Side-chain changes in a minibinder against a halobacterial output domain

The target was a halobacterial output domain-containing protein from Natrialbaceae.

Target sequence: MEPEPRLNATAGSSSPTSVHHDFSGSQTASLAVIETVAAVSRMDPIELPPLYDVINPDALNTLFEPHERRTDSELRIEFSYNGFDIVVREGPEVVVRLED

Starting minibinder: SRLWIFPEKTEKGRPVIRVEDENGNTYTLDLEKYSLKEALEILAELIGVPIPKMVVLTEEEFEELLKAGRYLEVEVPPN

Predicted complex (target, then binder):
């Protein structure tokens, strides 16, 4: 519907291969995943399949709670959700890959 | 369903545990922050498998697999 490929060209490419979302403070990891996927899918979050179908969101949130003295931890969770490959990692950030 | 459990070291020599499932999902936790048992318990909760099915590796066995460059394959019921 959007005939505005100029916005993609302004970004320096025809389309991005991934979307990166840093999250912290008041946003939990599960909410960051849901909202990022909803945005790239152009869907309301309520339209998405439940995240708990693919990963335990409470466990995910606990794992990514802010902690002191964690600067170079090797924490990385990668899974498929709503047809996308999702990475949640230290940063903390969510990465949604847009291509196979 | 099946899971593959890989004892690994980072380039800095830091021990990690990486698990893969049949769907290609991966989960990597740092064993300097978490004990092996704690990491396996966290992974069980993340994946949705019973903790006893996941806590199948002692620290001694971890070291043996790490030295050998080997991994465990574990069969877990779908739940």
């Amino acid at each position: 519907m959007e005939p505005e490929p100029r916005l993609n060209a302004t970004a320096g490419s025809s389309s991005p291969t991934s979307v990166h979302h840093d999250f912290s403070g008041s946003q939990t990891a599960s909410l960051a995943v849901i909202e990022t996927v909803a945005a790239v899918s152009r869907m309301d979050p309520i339209e998405l399949p439940p995240l708990y179908d693919v990963i335990n969101p409470d466990a995910l949130n606990t794992l990514f709670e802010p902690h002191e003295r964690r600067t170079d931890s090797e924490l990385r969770i990668e899974f498929s959700y709503n047809g996308f490959d999702i990475v949640v990692r230290e940063g903390p950030e969510v990465v949604v890959r847009l291509e196979d | 369903s099946r899971l593959w459990i890989f004892p690994e070291k980072t380039e800095k020599g830091r021990p990690v545990i990486r698990v893969e499932d049949e769907n290609g999902n991966t989960y990597t936790l740092d064993l300097e922050k978490y004990s092996l048992k704690e990491a396996l318990e966290i992974l069980a909760e993340l994946i949705g498998v019973p903790i006893p099915k996941m806590v199948v590796l002692t620290e001694e066995e971890f070291e043996e697999l790490l030295k050998a460059g080997r991994y465990l394959e574990v069969e877990v019921p779908p739940n």

All structures and binding effects described here were predicted by computation, and none was measured.

1. With valine in place of the binder's Ile42 and phenylalanine in place of Leu46, predicted affinity was far lower than for the starting design, which remained the reference. Both positions lay in the binder's first helix. Ile42 had rested against target Leu63, while Leu46 had nestled among target Ile55, Ala59 and Leu60 and made a backbone hydrogen bond to Asn56. The variant could not be placed reliably. A ring may have crowded this hydrophobic patch, although neither change was tested alone.

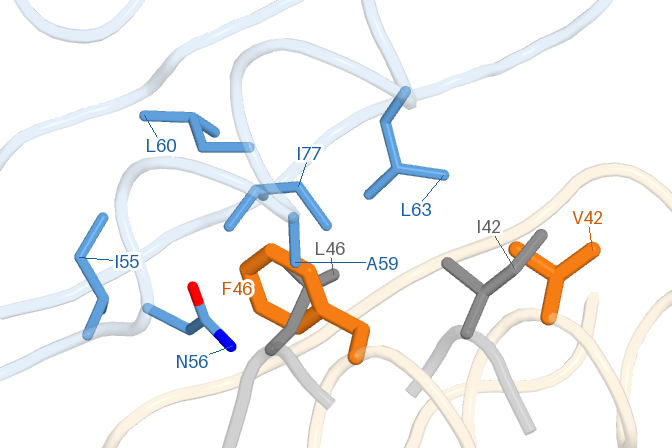
Phenylalanine in place of Leu46 and valine in place of Ile42 near target Ile55, Leu60 and Leu63, with old side chains gray, new ones orange and target residues blue. In every panel, a dashed line is a polar contact in that particular model; only those that persist from model to model count as bonds in the text.

2. Methionine in place of Leu29, with serine in place of Leu46, was strongly disfavored by the calculation. Leu29, on the binder's third strand, had touched target Leu63 and Leu75. No dependable complex emerged. A small polar serine would probably cover the target's nonpolar surface poorly, but the methionine may also have contributed.

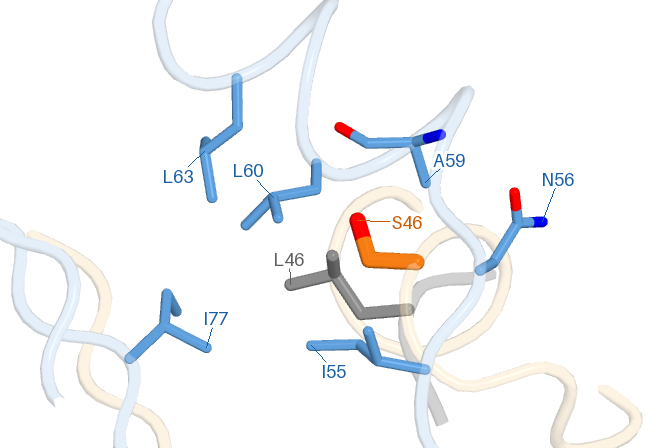
Serine in place of Leu46, overlaid on the earlier design's pose beside target Ile55, Ala59 and Leu60.

3. Histidine in place of Leu29 had a large negative predicted effect on its own. The binder's position became uncertain, plausibly because a polar ring was a poor partner for target Leu63 and Leu75, whose side chains offer no hydrogen bonds.

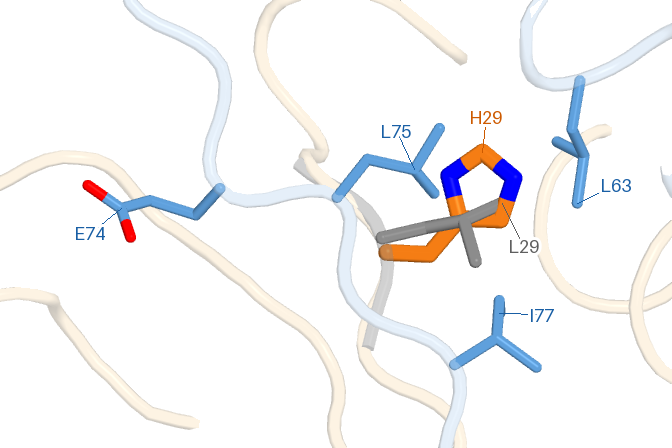
Histidine in place of Leu29, with target Leu63, Leu75 and Ile77.

4. Arginine in place of Lys33 gave higher predicted affinity, and this design became the reference. The lysine, in a binder loop, had made no lasting contact, whereas arginine lay against target His67. Its longer reach and flat guanidinium group may have suited that target loop.

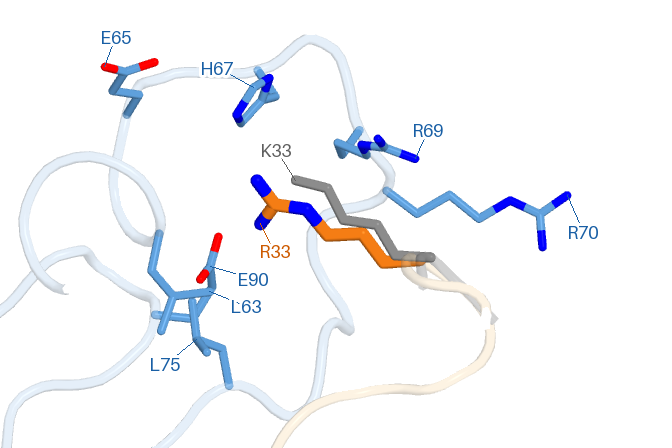
Arginine in place of Lys33, near target His67, Arg69 and Arg70.

5. The calculation favored isoleucine in place of Val49 together with glutamate in place of Ala68, and both were carried forward. Neither binder position, in a loop and the second helix respectively, engaged the target steadily before or after. The contacts did not explain the gain or show which change produced it.

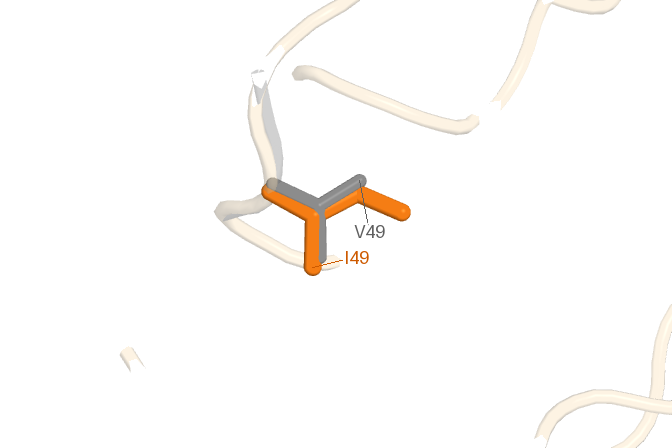
Isoleucine in place of Val49, with no target residue near enough to draw.

6. Lysine in place of Asn23 and histidine in place of Leu40 left predicted affinity about the same, and neither was kept. The lysine only grazed target Asp53 and Val54 from a previously unengaged loop position, and position 40 stayed out of contact. Binder Arg33 gained a salt bridge to target Glu90, while binder Asn25 lost its hydrogen bond to the backbone of target Ser80. These shifts may have offset each other.

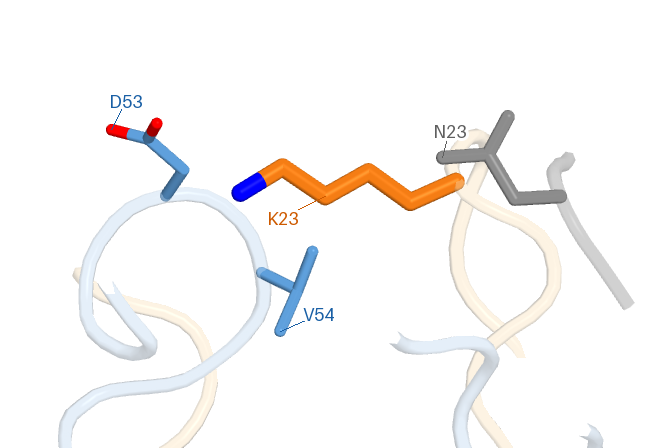
Lysine in place of Asn23, beside target Asp53 and Val54.

7. The predicted effect of glutamate in place of Asp30, combined with glycine in place of Tyr34, was strongly negative. Asp30 had hydrogen-bonded to the backbone of target Glu74, and Tyr34 had leaned on target Leu63. Glycine made no steady contact, and the longer glutamate brought its negative charge close to that of Glu74. The binder shifted, with position 30 now pairing backbones with target Arg76, and binder Thr10 and Val16 leaving Glu74. Charge repulsion, a looser loop or both could have been responsible.

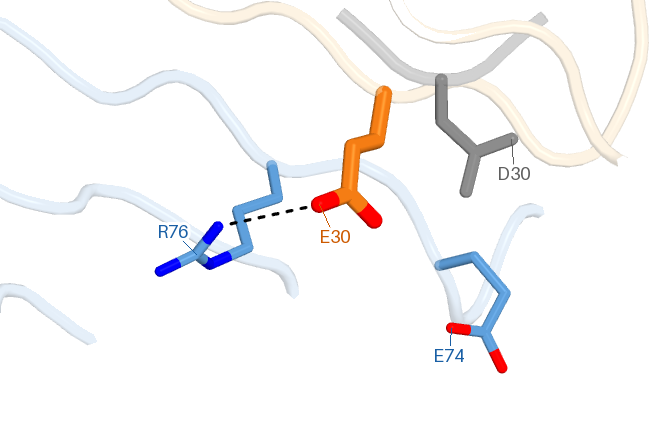
Glutamate in place of Asp30 near target Glu74 and Arg76, with the old binder overlaid on the new pose.

8. With lysine back in place of Arg33, predicted affinity was lower, so arginine stayed. In the current reference it lay against target Arg69, whereas lysine only brushed target His67. This agreed with step 4 and suggested that arginine benefited from contact with the loop in general, since its partner varied between models.

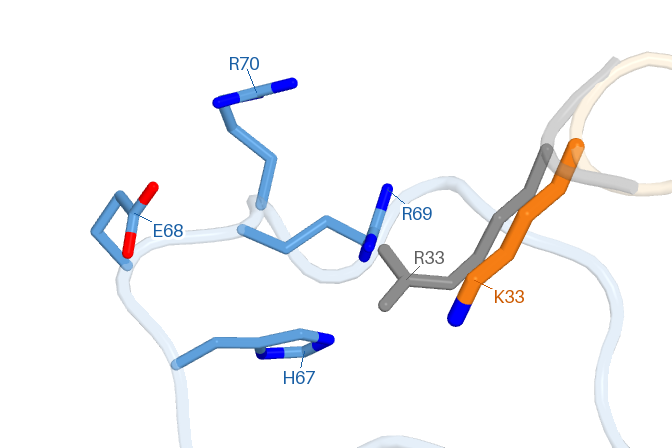
Lysine in place of Arg33, alongside target His67, Glu68, Arg69 and Arg70.

9. Phenylalanine in place of Leu29 was roughly neutral in the calculation and was not adopted. The reference leucine touched target Leu75, and the ring reached Leu63 as well. Binder Asp30 added a backbone hydrogen bond with target Glu74, and binder Glu45 met target Ala59, without net benefit. Set beside step 3, this suggested that the site had room for a ring provided it was nonpolar.

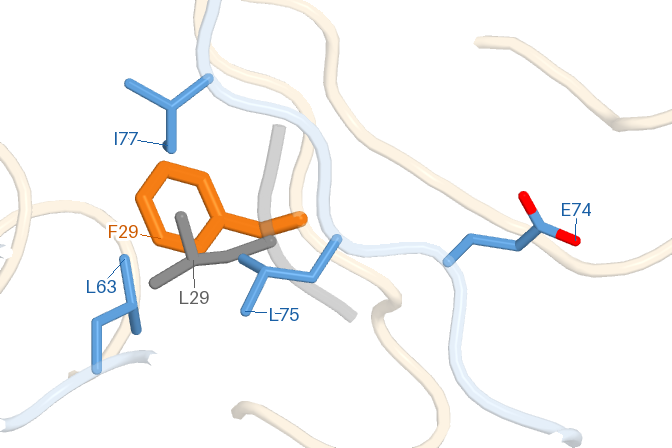
Phenylalanine in place of Leu29, with target Leu63, Leu75 and Ile77.

10. Isoleucine in place of Thr26 and alanine in place of Leu46 made predicted affinity much lower. Thr26 had paired with target Glu78 through backbone atoms, which isoleucine also has, whereas alanine lacks most of the side chain that had met target Ile55, Ala59 and Leu60. The alanine was thus the likelier cause, though the changes came together and yielded no trustworthy structure.

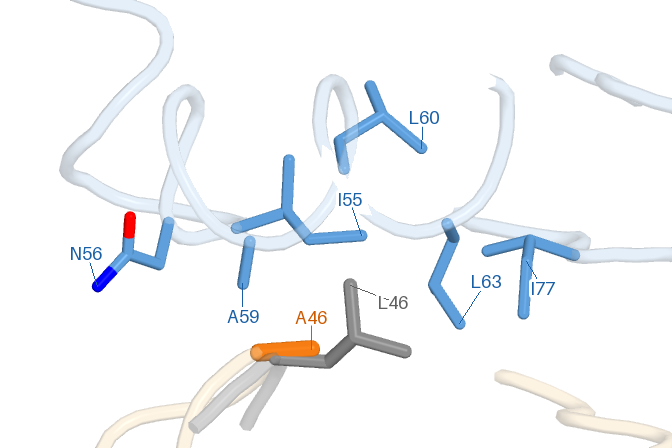
Alanine in place of Leu46, near target Ile55, Ala59 and Leu60.

11. The calculation strongly disfavored tyrosine in place of Arg14 paired with glutamate in place of Tyr27. Arg14 had touched target Asp72 and hydrogen-bonded to its backbone, and Tyr27 had covered target Ile77. No reliable binding arrangement was found. Putting a charge against that isoleucine was probably costly, but the tyrosine's share could not be separated.

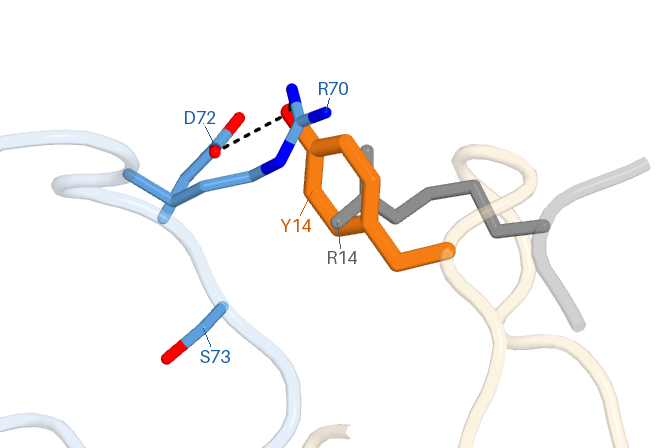
Tyrosine in place of Arg14, with target Arg70, Asp72 and Ser73.

12. Alanine in place of Ile42 plus methionine in place of Glu45 had essentially no predicted effect, and the reference stood. Alanine scarcely reached target Leu63, and binder Tyr34 lost its contact there too. Methionine retained the backbone hydrogen bond to target Asn56. New contacts from binder Leu46 to target Ile77, and between the backbones of binder Asp30 and target Glu74, may have compensated. This tolerance at position 42 pointed to the phenylalanine as the main problem in step 1.

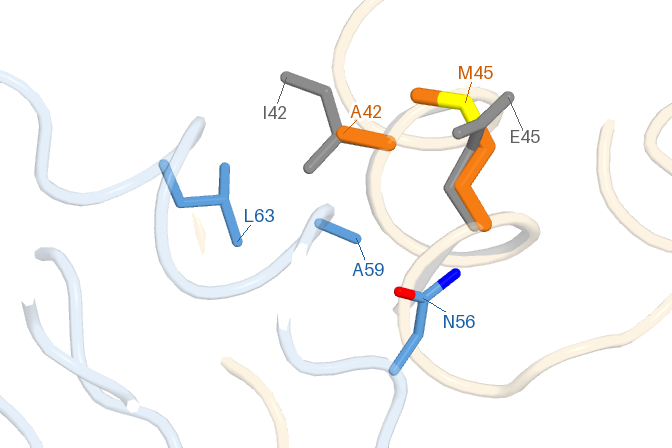
Methionine in place of Glu45 and alanine in place of Ile42, beside target Asn56, Ala59 and Leu63.

13. Glutamine in place of Arg14 hardly altered predicted affinity and was not retained. It gave up the hydrogen bond to target Asp72 and only skimmed Asp72 and Glu74. That bond therefore seemed dispensable, and its loss alone was unlikely to explain step 11.

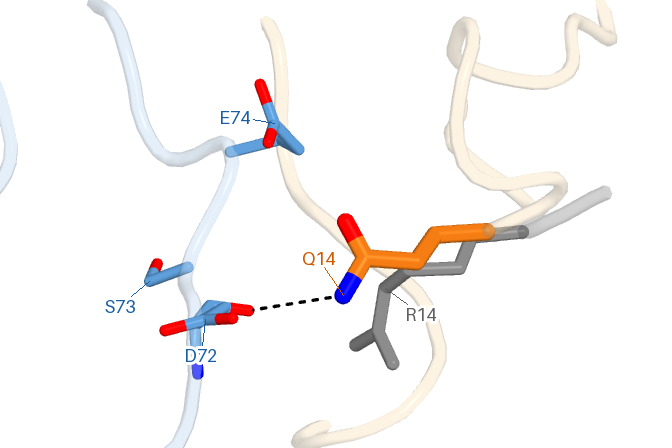
Glutamine in place of Arg14, near target Asp72, Ser73 and Glu74.

14. With glutamine in place of Asn25 and arginine in place of Leu46, the predicted effect was large and negative. Asn25 had lain against target Phe79 and bonded to the backbone of Ser80. The variant had no well-defined position on the target. Burying arginine in the leucine's hydrophobic patch was a likely penalty, although a longer amide at position 25 might also have fitted poorly.

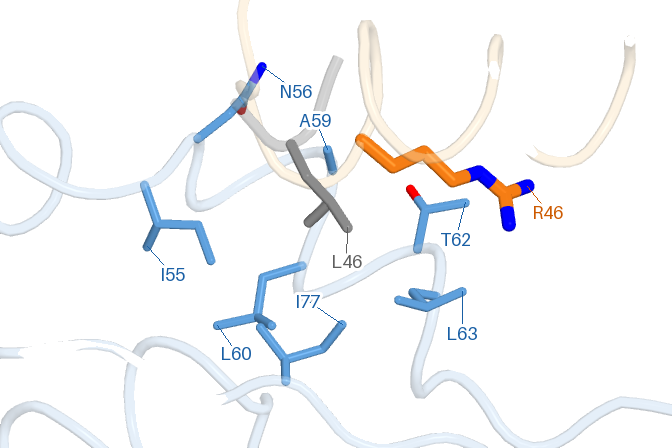
Arginine in place of Leu46, overlaid on the earlier design's pose near target Ile55, Ala59, Leu60 and Leu63.

15. Serine in place of Thr26 and isoleucine in place of the binder's Val74 were neither favored nor disfavored by the calculation, leaving the reference unchanged. Serine preserved the backbone pairing with target Glu78, suggesting that threonine's methyl group mattered little. Binder position 74 remained out of contact, and binder Leu29 regained its touch on target Leu63.

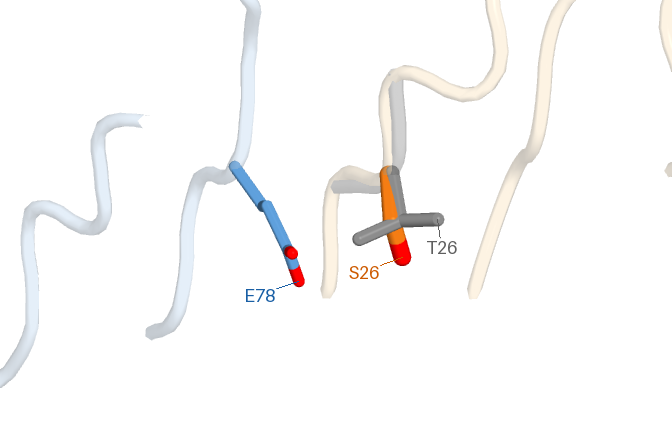
Serine in place of Thr26, beside target Glu78.

16. Valine in place of Pro15, with arginine in place of Lys67, gave higher predicted affinity, and both entered the reference. Neither position contacted the target steadily before or after, but binder Arg14 gained contact with target Glu74, and binder Thr28 settled against target Arg76. Valine suits a strand better than proline and may have steadied the binder's second strand, though its effect was not separated from that of the arginine in the second helix.

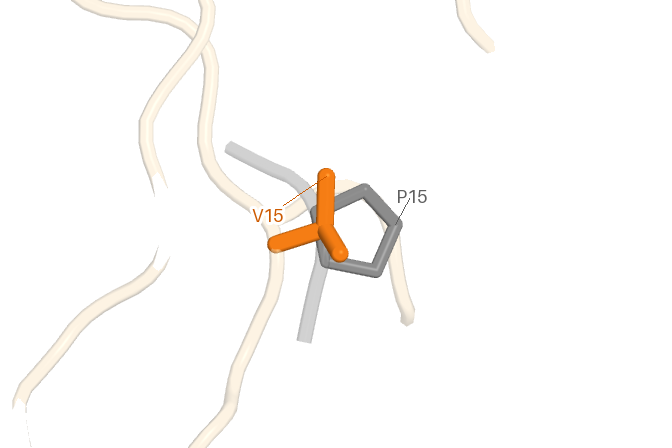
Valine in place of Pro15, with no target residue close enough to show.

The best design came from step 16 and carried Val15, Arg33, Ile49, Arg67 and Glu68. Its predicted affinity was far higher than the starting design's, and its interface was modelled with confidence.

Final sequence: SRLWIFPEKTEKGRVVIRVEDENGNTYTLDLERYSLKEALEILAELIGIPIPKMVVLTEEEFEELLREGRYLEVEVPPN

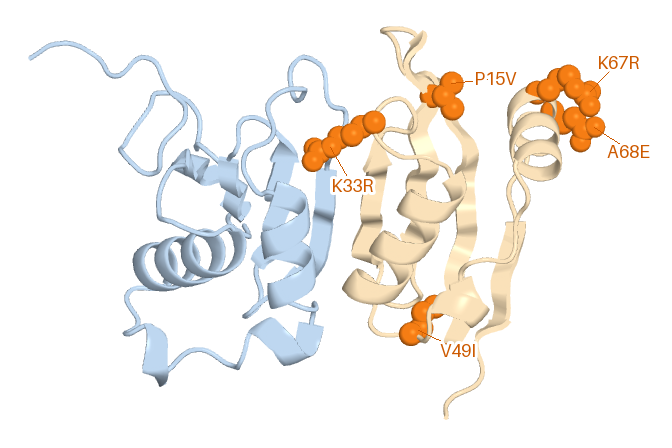
The final complex, with the target pale blue, the binder pale orange and side chains that differ from the start as orange spheres.

Overall, the predictions favored a binder that paired a strand with the target and covered the adjoining hydrophobic surface. The backbones of binder Thr26 and Thr28 paired with target Glu78 and Arg76, flanked by hydrogen bonds from the short polar Asn25 and Asp30. Binder Tyr27 covered target Ile77, position 29 accepted leucine or phenylalanine against target Leu75, and Leu46 met target Ile55, Ala59, Leu60 and Leu63. Arginine was preferred to lysine at binder position 33, while positions 14, 26, 42 and 45 allowed some latitude. The other gains came from paired changes outside the contact surface.

The predictions argued most directly against histidine at binder position 29. They also warned against replacing Leu46 with aromatic, small or charged residues, and against glutamate at 27 or 30, although each of those changes was tried only alongside another.